Designing a minibinder against a DUF5615 domain protein

The target was a DUF5615 domain-containing protein from Methylomirabilis.

Target sequence: MRPSTLRFLTDENVSPRLVAFLRGQGHDVQDVKEEGWHGKDDTFLLRRAWATRRVVISHDRDFGKLAIVKQEPCHGVMYLRLRDQRAANAIAVMRQFLKRRIATQPGSLVVIQESRARIRPVPHGGVK

Starting binder sequence: QGFFALKKYYPNWSLEDLKIFMRYLKEGLSEEEYKEFLKNEKKMTKEEVKYYFEKAINYFLDQ

The two are predicted to dock like this:
């Protein structure tokens, strides 16, 4: 049985340690910092994630609003709303979330906190 | 009656998209705000609809 491989775009505020963790789990990660995309706005990043079939991971709540209010197409957004900003905490929380089957639900806004994850689909305006 | 203005402003939304939108509103607005939205939706400008939706999304993101 092949493990599920997810595709991510990690925003500038996502720790390099979390990026390394995700890659160590077998996931395909494009990192804003590694691409030299510092200073690109969130709309650019969301559109790049869409073009490359990636879910955005960020500590910034604004990606969810772009996807939902502004109708930018997306394959999903994971908003890391953590009280403890240390990379070790983000890694531990993400490890637990990714064990869940729901973690692979396409086209969703996920709010990830230390004790829970909340998930809602995003309207797509006819785009899958 | 039943989402006339919403279909005008979001003509590419499926019924599923409308249900998703309404779920965000119902969850994120007070009962009074939600009833007010339903009562006045037909007459709302696009900016008014976006105001309510942004309010509801902020609730979801912050809960």
């Amino acid at each position: 049985m092949r493990p599920s491989t997810l595709r991510f775009l990690t925003d500038e505020n996502v720790s390099p340690r979390l990026v390394a963790f995700l890659r160590g789990q077998g996931h395909d990660v494009q990192d804003v910092k590694e691409e030299g995309w510092h200073g690109k706005d969130d709309t650019f990043l969301l559109r790049r994630a869409w073009a490359t079939r990636r879910v955005v991971i960020s500590h910034d709540r604004d990606f969810g609003k772009l996807a939902i209010v502004k109708q930018e197409p997306c394959h999903g957004v994971m908003y890391l709303r953590l009280r403890d900003q240390r990379a070790a905490n983000a890694i531990a929380v993400m490890r637990q979330f990714l064990k869940r089957r729901i973690a692979t639900q396409p086209g969703s806004l996920v709010v990830i906190q230390e004790s829970r994850a909340r998930i809602r689909p995003v309207p797509h305006g006819g785009v899958k | 009656q039943g989402f006339f203005a919403l279909k005008k402003y979001y003509p590419n939304w499926s019924l599923e998209d409308l249900k998703i939108f309404m779920r965000y509103l119902k969850e994120g607005l007070s009962e009074e705000e939600y009833k007010e939205f339903l009562k006045n939706e037909k007459k709302m400008t696009k900016e008014e609809v976006k105001y309510y939706f942004e309010k509801a999304i902020n609730y979801f993101l912050d809960q």

All structures and outcomes here were computed, so statements about binding are predictions with no measured affinity behind them.

The first variant changed the binder's asparagine 12 to leucine, arginine 23 to glutamine and isoleucine 57 to valine. Asn12 had rested on target Gly125, Arg23 had grazed target Arg120, and Ile57 had packed against target Ile68. The predicted effect was neutral, so the start remained the working design. Leu12 and Gln23 made only faint contact, while Val57 reached target Ile68 and Val69, apparently preserving the hydrophobic packing.

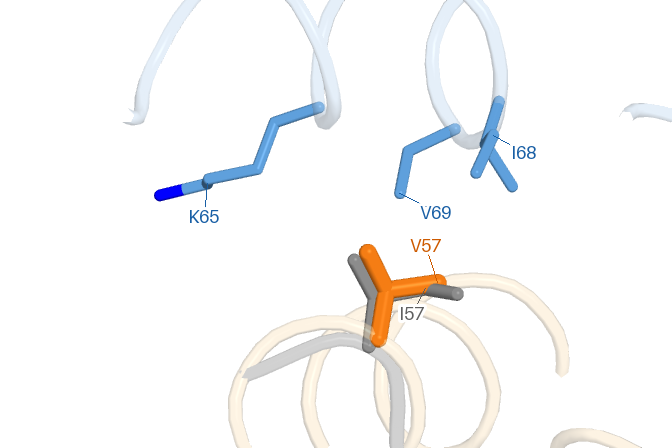
Isoleucine 57 to valine beside target Lys65, Ile68 and Val69, with the old side chain gray, the new one orange and target residues blue. Dashes in these pictures mark polar contacts in a single prediction; a bond that most other predictions lack is treated as absent in the text.

Next, arginine 23 went to glutamate, phenylalanine 60 to leucine and leucine 61 to methionine. Arg23 had been peripheral, but in helix 4, Phe60 had covered target Leu109, Val111, Arg118 and Arg120, and Leu61 had touched target Arg61, Lys65, Tyr79 and Leu109. The predicted effect was negative. Glu23 made no steady contact, Met61 lost target Lys65, and Leu60 kept only target Arg120. Removing a broad ring from a hydrophobic strand surface was a plausible cause, though that edit was not isolated.

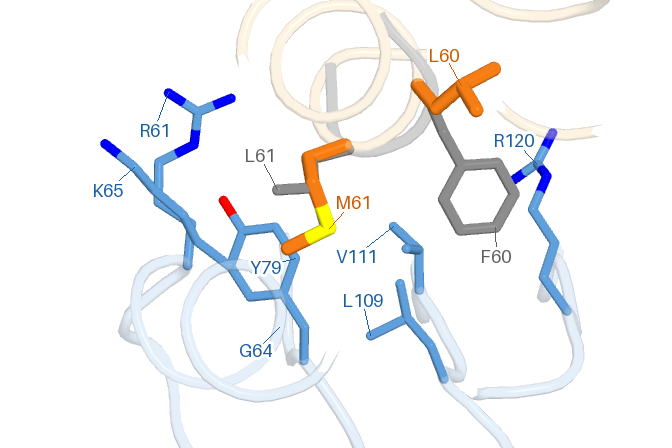
Leucine 61 to methionine and phenylalanine 60 to leucine, near target Arg61, Tyr79, Leu109, Val111 and Arg120.

Another variant changed isoleucine 20 to phenylalanine, phenylalanine 21 to serine and glutamine 63 to tyrosine. Ile20, in helix 2, had lain against target Pro121 and Pro123, Phe21 had lacked a steady partner, and Gln63 had hydrogen-bonded through its backbone to target Arg116. The predicted effect was strongly negative. The binder could not be placed reliably, leaving no contacts to interpret. Crowding at position 20 or weaker internal packing at 21 could only be guessed at.

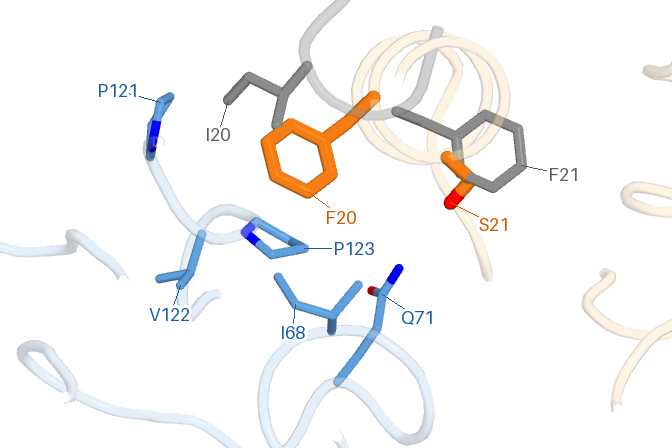
Isoleucine 20 to phenylalanine and phenylalanine 21 to serine, with target Ile68, Gln71, Pro121, Val122 and Pro123.

Then came tryptophan 13 to tyrosine, phenylalanine 21 to leucine, glutamate 27 to aspartate and isoleucine 57 to leucine. Trp13, in a loop, had hydrogen-bonded to target Gln71 and touched target Pro123 and Gly125. Phe21 had made no lasting contact, Glu27 had paired with target Arg120, and Ile57 had met target Ile68. This combination had a positive predicted effect and became the working design. Tyr13 packed on target Gln71 and Pro123, Leu21 reached that proline too, Asp27 kept the salt bridge, and Leu57 spread across target Gly64, Lys65 and Ile68. The leucines may have fitted the surface better, but no edit could be credited alone.

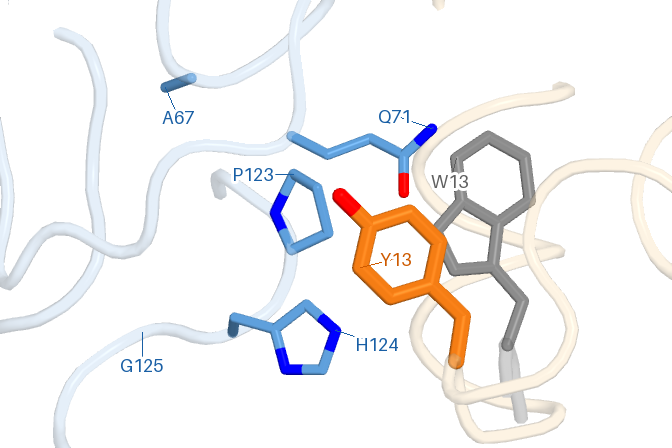
Tryptophan 13 to tyrosine, near target Ala67, Gln71, Pro123, His124 and Gly125.

On this background, tyrosine 13 went to arginine, isoleucine 20 to leucine, asparagine 58 to tyrosine and glutamine 63 to methionine. Tyr13 had touched target Gln71 and Pro123, Ile20 had lined target Pro121 through Pro123, and Asn58 and the Gln63 backbone had hydrogen-bonded to target Arg61 and Arg116, respectively. The effect was predicted to be negative. Leu20 and Met63 kept the old contacts, while Tyr58 packed on target Arg61 and bonded to target Asp62. Arg13 bonded to target Gln71 but left the proline, and that lost packing may have contributed.

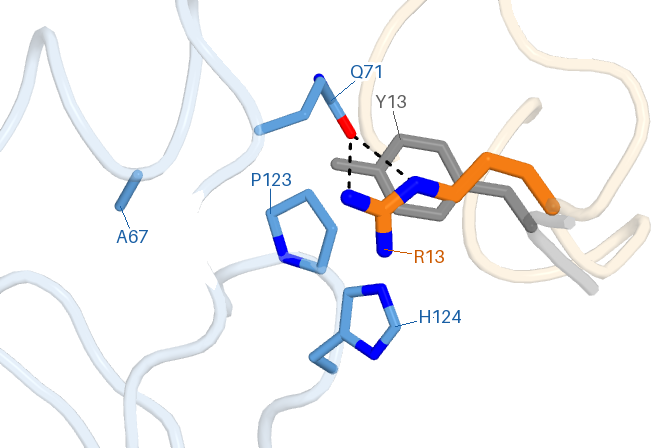
Tyrosine 13 to arginine, with target Ala67, Gln71, Pro123 and His124.

A single edit followed, lysine 50 to glutamate. This helix 4 lysine had packed against target Val69. The predicted effect was positive, and the edit joined the working design. Glu50 retained that packing and formed a salt bridge with target Lys70. Replacing a like charge with an opposite one beside the target's lysine probably explained the gain.

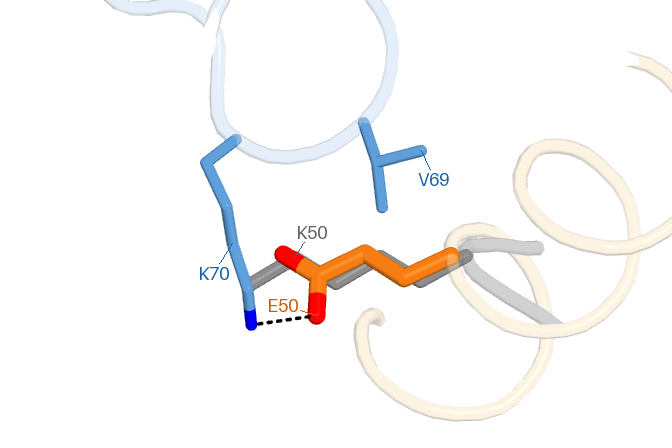
Lysine 50 to glutamate, beside target Val69 and Lys70.

The next variant changed phenylalanine 53 to leucine, glutamate 54 to methionine, aspartate 62 to glutamate and glutamine 63 to proline. Phe53 had skimmed target Ile68 and Val69, Glu54 and Asp62 had paired with target Lys65 and Arg61, respectively, and the Gln63 backbone had bonded to target Arg81, Arg116 and Arg118. With a neutral predicted effect, the edits were not kept. Leu53 stayed marginal, Glu62 preserved its salt bridge, Met54 packed on target Lys65 and Val69, and Pro63 leaned on target Arg118. New packing may have offset the lost polar contacts.

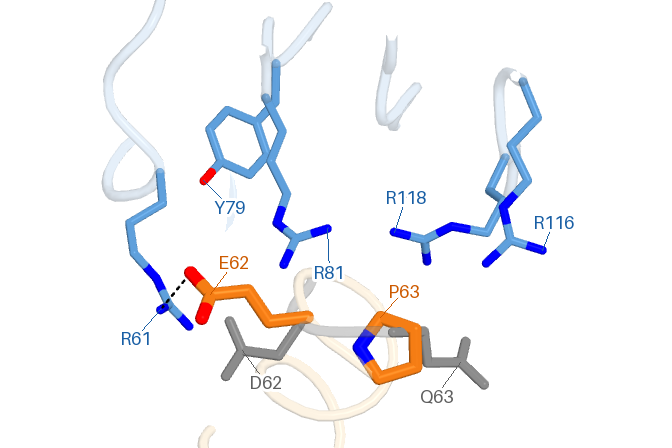
Glutamine 63 to proline and aspartate 62 to glutamate, near target Arg61, Tyr79, Arg81, Arg116 and Arg118.

Arginine 23 to serine, glutamate 32 to lysine and phenylalanine 53 to leucine were then combined. Arg23 had only brushed target Arg120, Glu32 in helix 3 had lacked a steady partner, and Phe53 had lightly met target Ile68 and Val69. The predicted effect was positive, and all three edits entered the working design. Ser23 hydrogen-bonded to target Arg120 through both side chain and backbone, Lys32 still had no partner, and Leu53 remained a light contact. Removing a positive charge near the arginine may have helped, although position 23 was never edited alone.

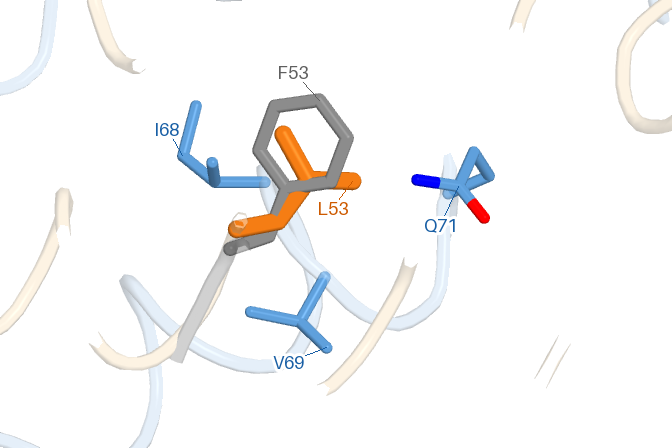
Phenylalanine 53 to leucine, with target Ile68, Val69 and Gln71.

Leucine 53 to valine was tried by itself. The leucine had just reached target Ile68, Val69 and Gln71. Its replacement had a negative predicted effect. Val53 grazed only target Val69, and binder Leu21, Leu57 and Phe60 each lost some packing. Valine is shorter and less suited to helices, so it may have supported the surrounding interface less well.

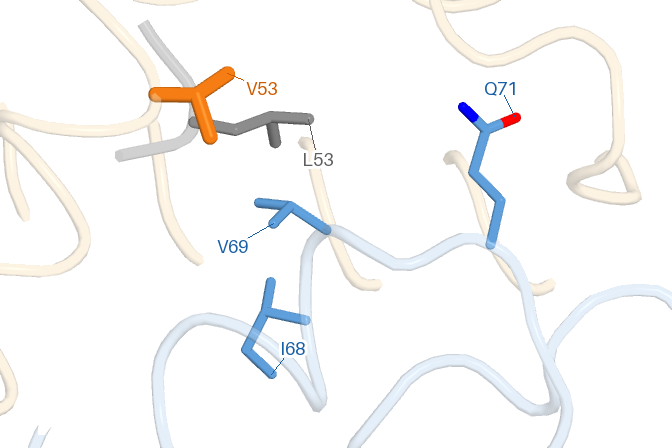
Leucine 53 to valine, beside target Ile68, Val69 and Gln71.

Another set changed phenylalanine 3 to methionine, methionine 22 to phenylalanine, leucine 38 to isoleucine and leucine 61 to lysine. Only Leu61 had steadily touched the target, packing on its Arg61 and Tyr79 and bonding through the backbone to its Arg118. A large negative effect was predicted. Lys61 scarcely reached target Arg118, and binder Ser23 lost its hydrogen bonds. A positive charge likely suited this arginine-bordered hydrophobic patch poorly, though the other edits, still without target contacts, could have disturbed the fold.

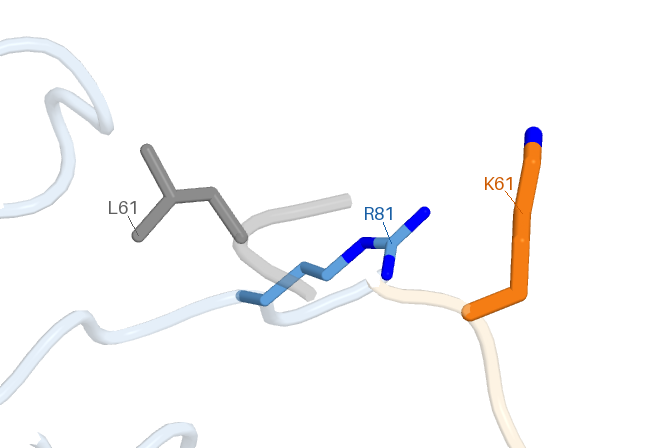
Leucine 61 to lysine near target Arg81, with the old binder laid onto the new pose.

At the binder's C terminus, glutamine 63 went to glutamate. The glutamine's backbone had bonded to target Arg116. The predicted effect was negligible, and the working design stood. Glu63 kept that bond and added a salt bridge to target Arg118. An ion pair at a mobile chain end may be worth little.

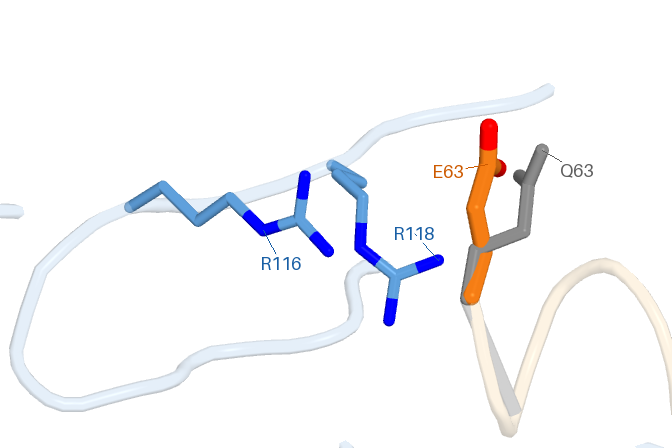
Glutamine 63 to glutamate, with target Arg116 and Arg118.

Aspartate 27 to arginine reversed the charge of a helix 2 residue that had formed a salt bridge with target Arg120. The predicted effect was again neutral, and Asp27 was retained. Arg27 packed on the target arginine despite their like charges, and binder Ser23 lost its bonds there. The contacts did not explain this tolerance, but it suggested that these polar links were dispensable.

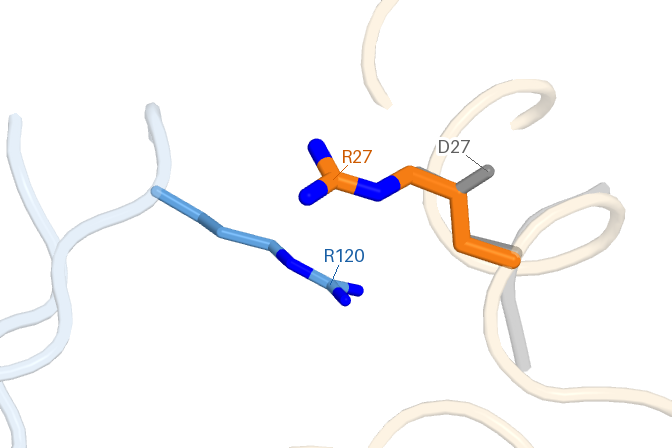
Aspartate 27 to arginine, beside target Arg120.

Leucine 61 to phenylalanine enlarged the residue lying against target Arg61 and Tyr79. No clear effect was predicted, so the leucine stayed. Phe61 additionally reached target Gly64, Leu109 and Val111, while binder Leu57 lost its contact with that glycine. The patch seemed to accept a larger hydrophobic group without rewarding it.

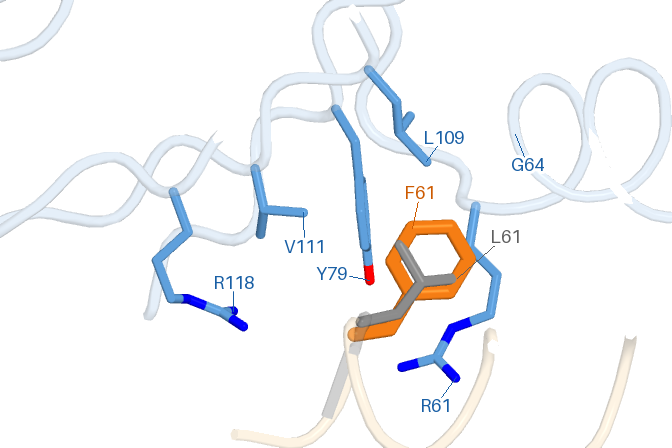
Leucine 61 to phenylalanine, among target Arg61, Gly64, Tyr79, Leu109, Val111 and Arg118.

A further variant changed tyrosine 10 to asparagine, asparagine 12 to histidine, tyrosine 13 to histidine and glutamine 63 to glutamate. Both tyrosines had touched target Gln71, with Tyr13 also covering target Pro123 and Gly125. Asn12 had grazed target Gly126, and Gln63 had bonded to target Arg116. The predicted effect was neutral, and nothing was carried forward. Asn10 and His13 still met target Gln71, His13 with a hydrogen bond, while His12 lost contact and Glu63 kept the backbone bond. Position 13 could apparently leave the proline without penalty, weakening that explanation for the earlier Arg13 variant.

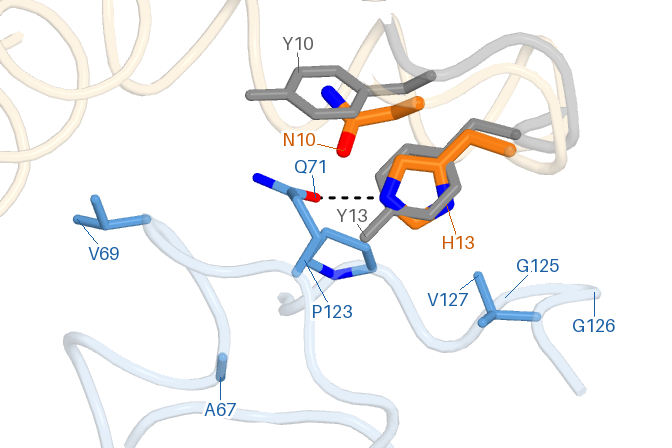
Tyrosine 13 to histidine and tyrosine 10 to asparagine, near target Val69, Gln71, Pro123 and Gly125.

Next, phenylalanine 3 went to leucine, lysine 19 to glycine and serine 23 to asparagine. Of these, only Ser23 had held a steady contact, hydrogen-bonding to target Arg120. The predicted effect was too small to displace the working design. Leu3 and Gly19 had no partners, and Asn23 kept just the backbone bond, suggesting that serine's hydroxyl was not essential.

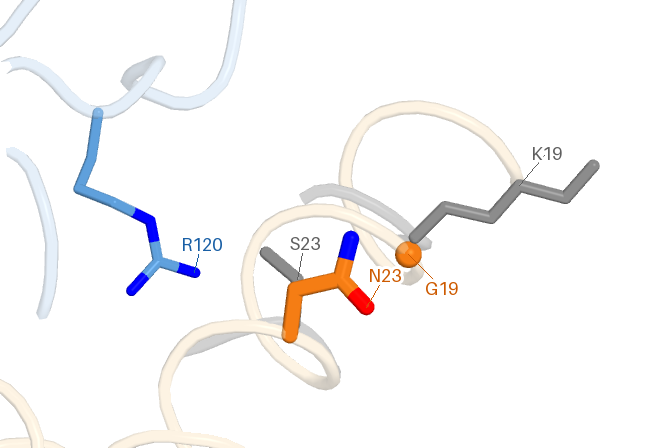
Serine 23 to asparagine and lysine 19 to glycine, with target Arg120.

Aspartate 27 to glutamate, glutamate 54 to phenylalanine and glutamine 63 to proline came together. Asp27 had paired with target Arg120, Glu54 had paired with target Lys65 and packed on target Val69, and Gln63 had bonded to target Arg116. Here the predicted effect was negative. Glu27 kept its salt bridge, Pro63 rested on target Arg118, and Phe54 only packed on target Lys65. Since Met54 with Pro63 had been tolerated earlier, a poorly fitting ring was a likelier cause than the lost charge alone.

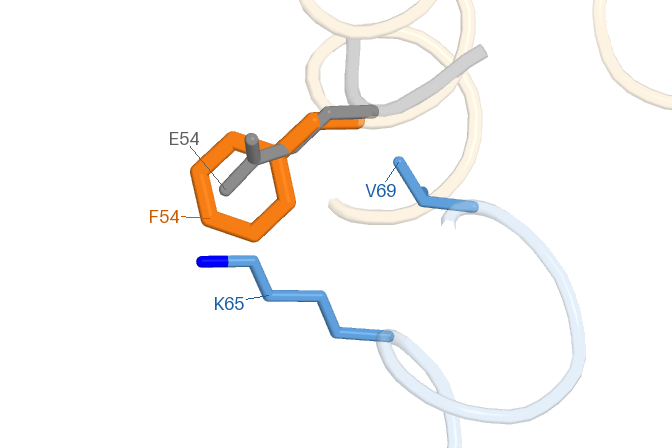
Glutamate 54 to phenylalanine, beside target Lys65 and Val69.

Leucine 53 to aspartate placed a charge where the leucine had lightly touched target Ile68, Val69 and Gln71. The predicted effect was sharply negative. Asp53 formed a salt bridge with target Lys70, but the binder shifted, with its Tyr10 leaving target Gln71 and its Tyr13 leaving target Pro123 and Gly125. As with valine, the result suggested that leucine helped to maintain the interface's shape, a role the new ion pair could not replace.

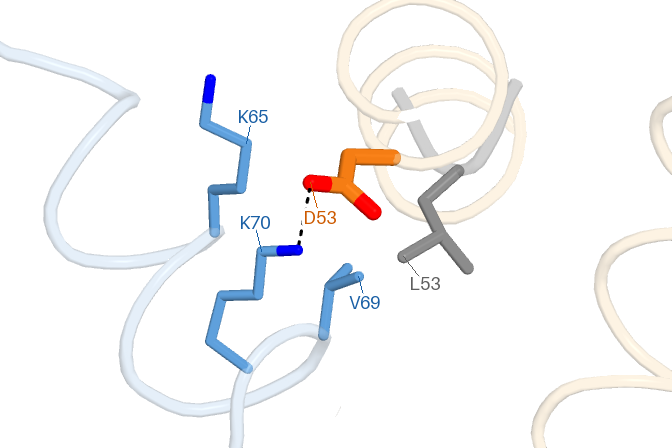
Leucine 53 to aspartate near target Lys65, Val69 and Lys70, with the old binder laid onto the new pose.

The best design overall was the variant that introduced Ser23, Lys32 and Leu53, on top of Tyr13, Leu21, Asp27, Glu50 and Leu57. Its interface was modelled with confidence, and its predicted effect relative to the start was strongly positive.

Final binder sequence: QGFFALKKYYPNYSLEDLKILMSYLKDGLSEKEYKEFLKNEKKMTKEEVEYYLEKALNYFLDQ

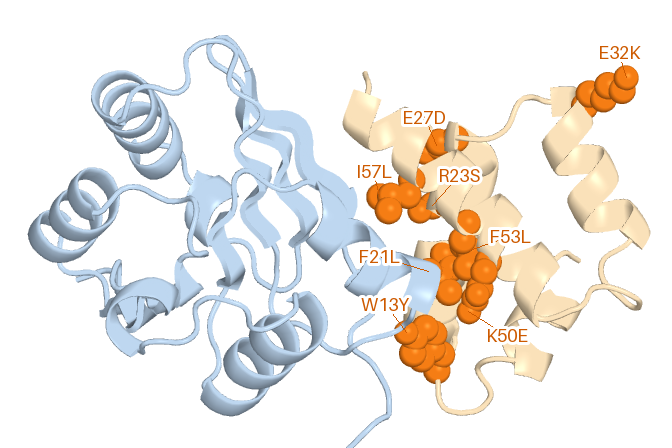
The final complex, with the target pale blue, the binder pale orange and side chains that differ from the start as orange spheres.

The predictions favored a hydrophobic interface with polar edges. On binder helix 4, that meant Leu57 against target Gly64, Lys65 and Ile68, Phe60 over target Leu109 and Val111, and leucine or phenylalanine at 61 against target Tyr79, supported by Leu53. On helix 2, Ile20 and Leu21 covered the target's Pro121 to Pro123 stretch, while Asp17 and Tyr24, neither ever edited, hydrogen-bonded to the target backbone there and just beyond. The clearest single gain came from glutamate at 50 facing target Lys70. A small neutral polar residue suited binder position 23, whereas 27 and 63 tolerated changes of charge. The predictions argued against valine or aspartate at 53 and, less certainly because edits were combined, against lysine at 61, a smaller residue at 60, phenylalanine at 54, and Phe20 together with Ser21.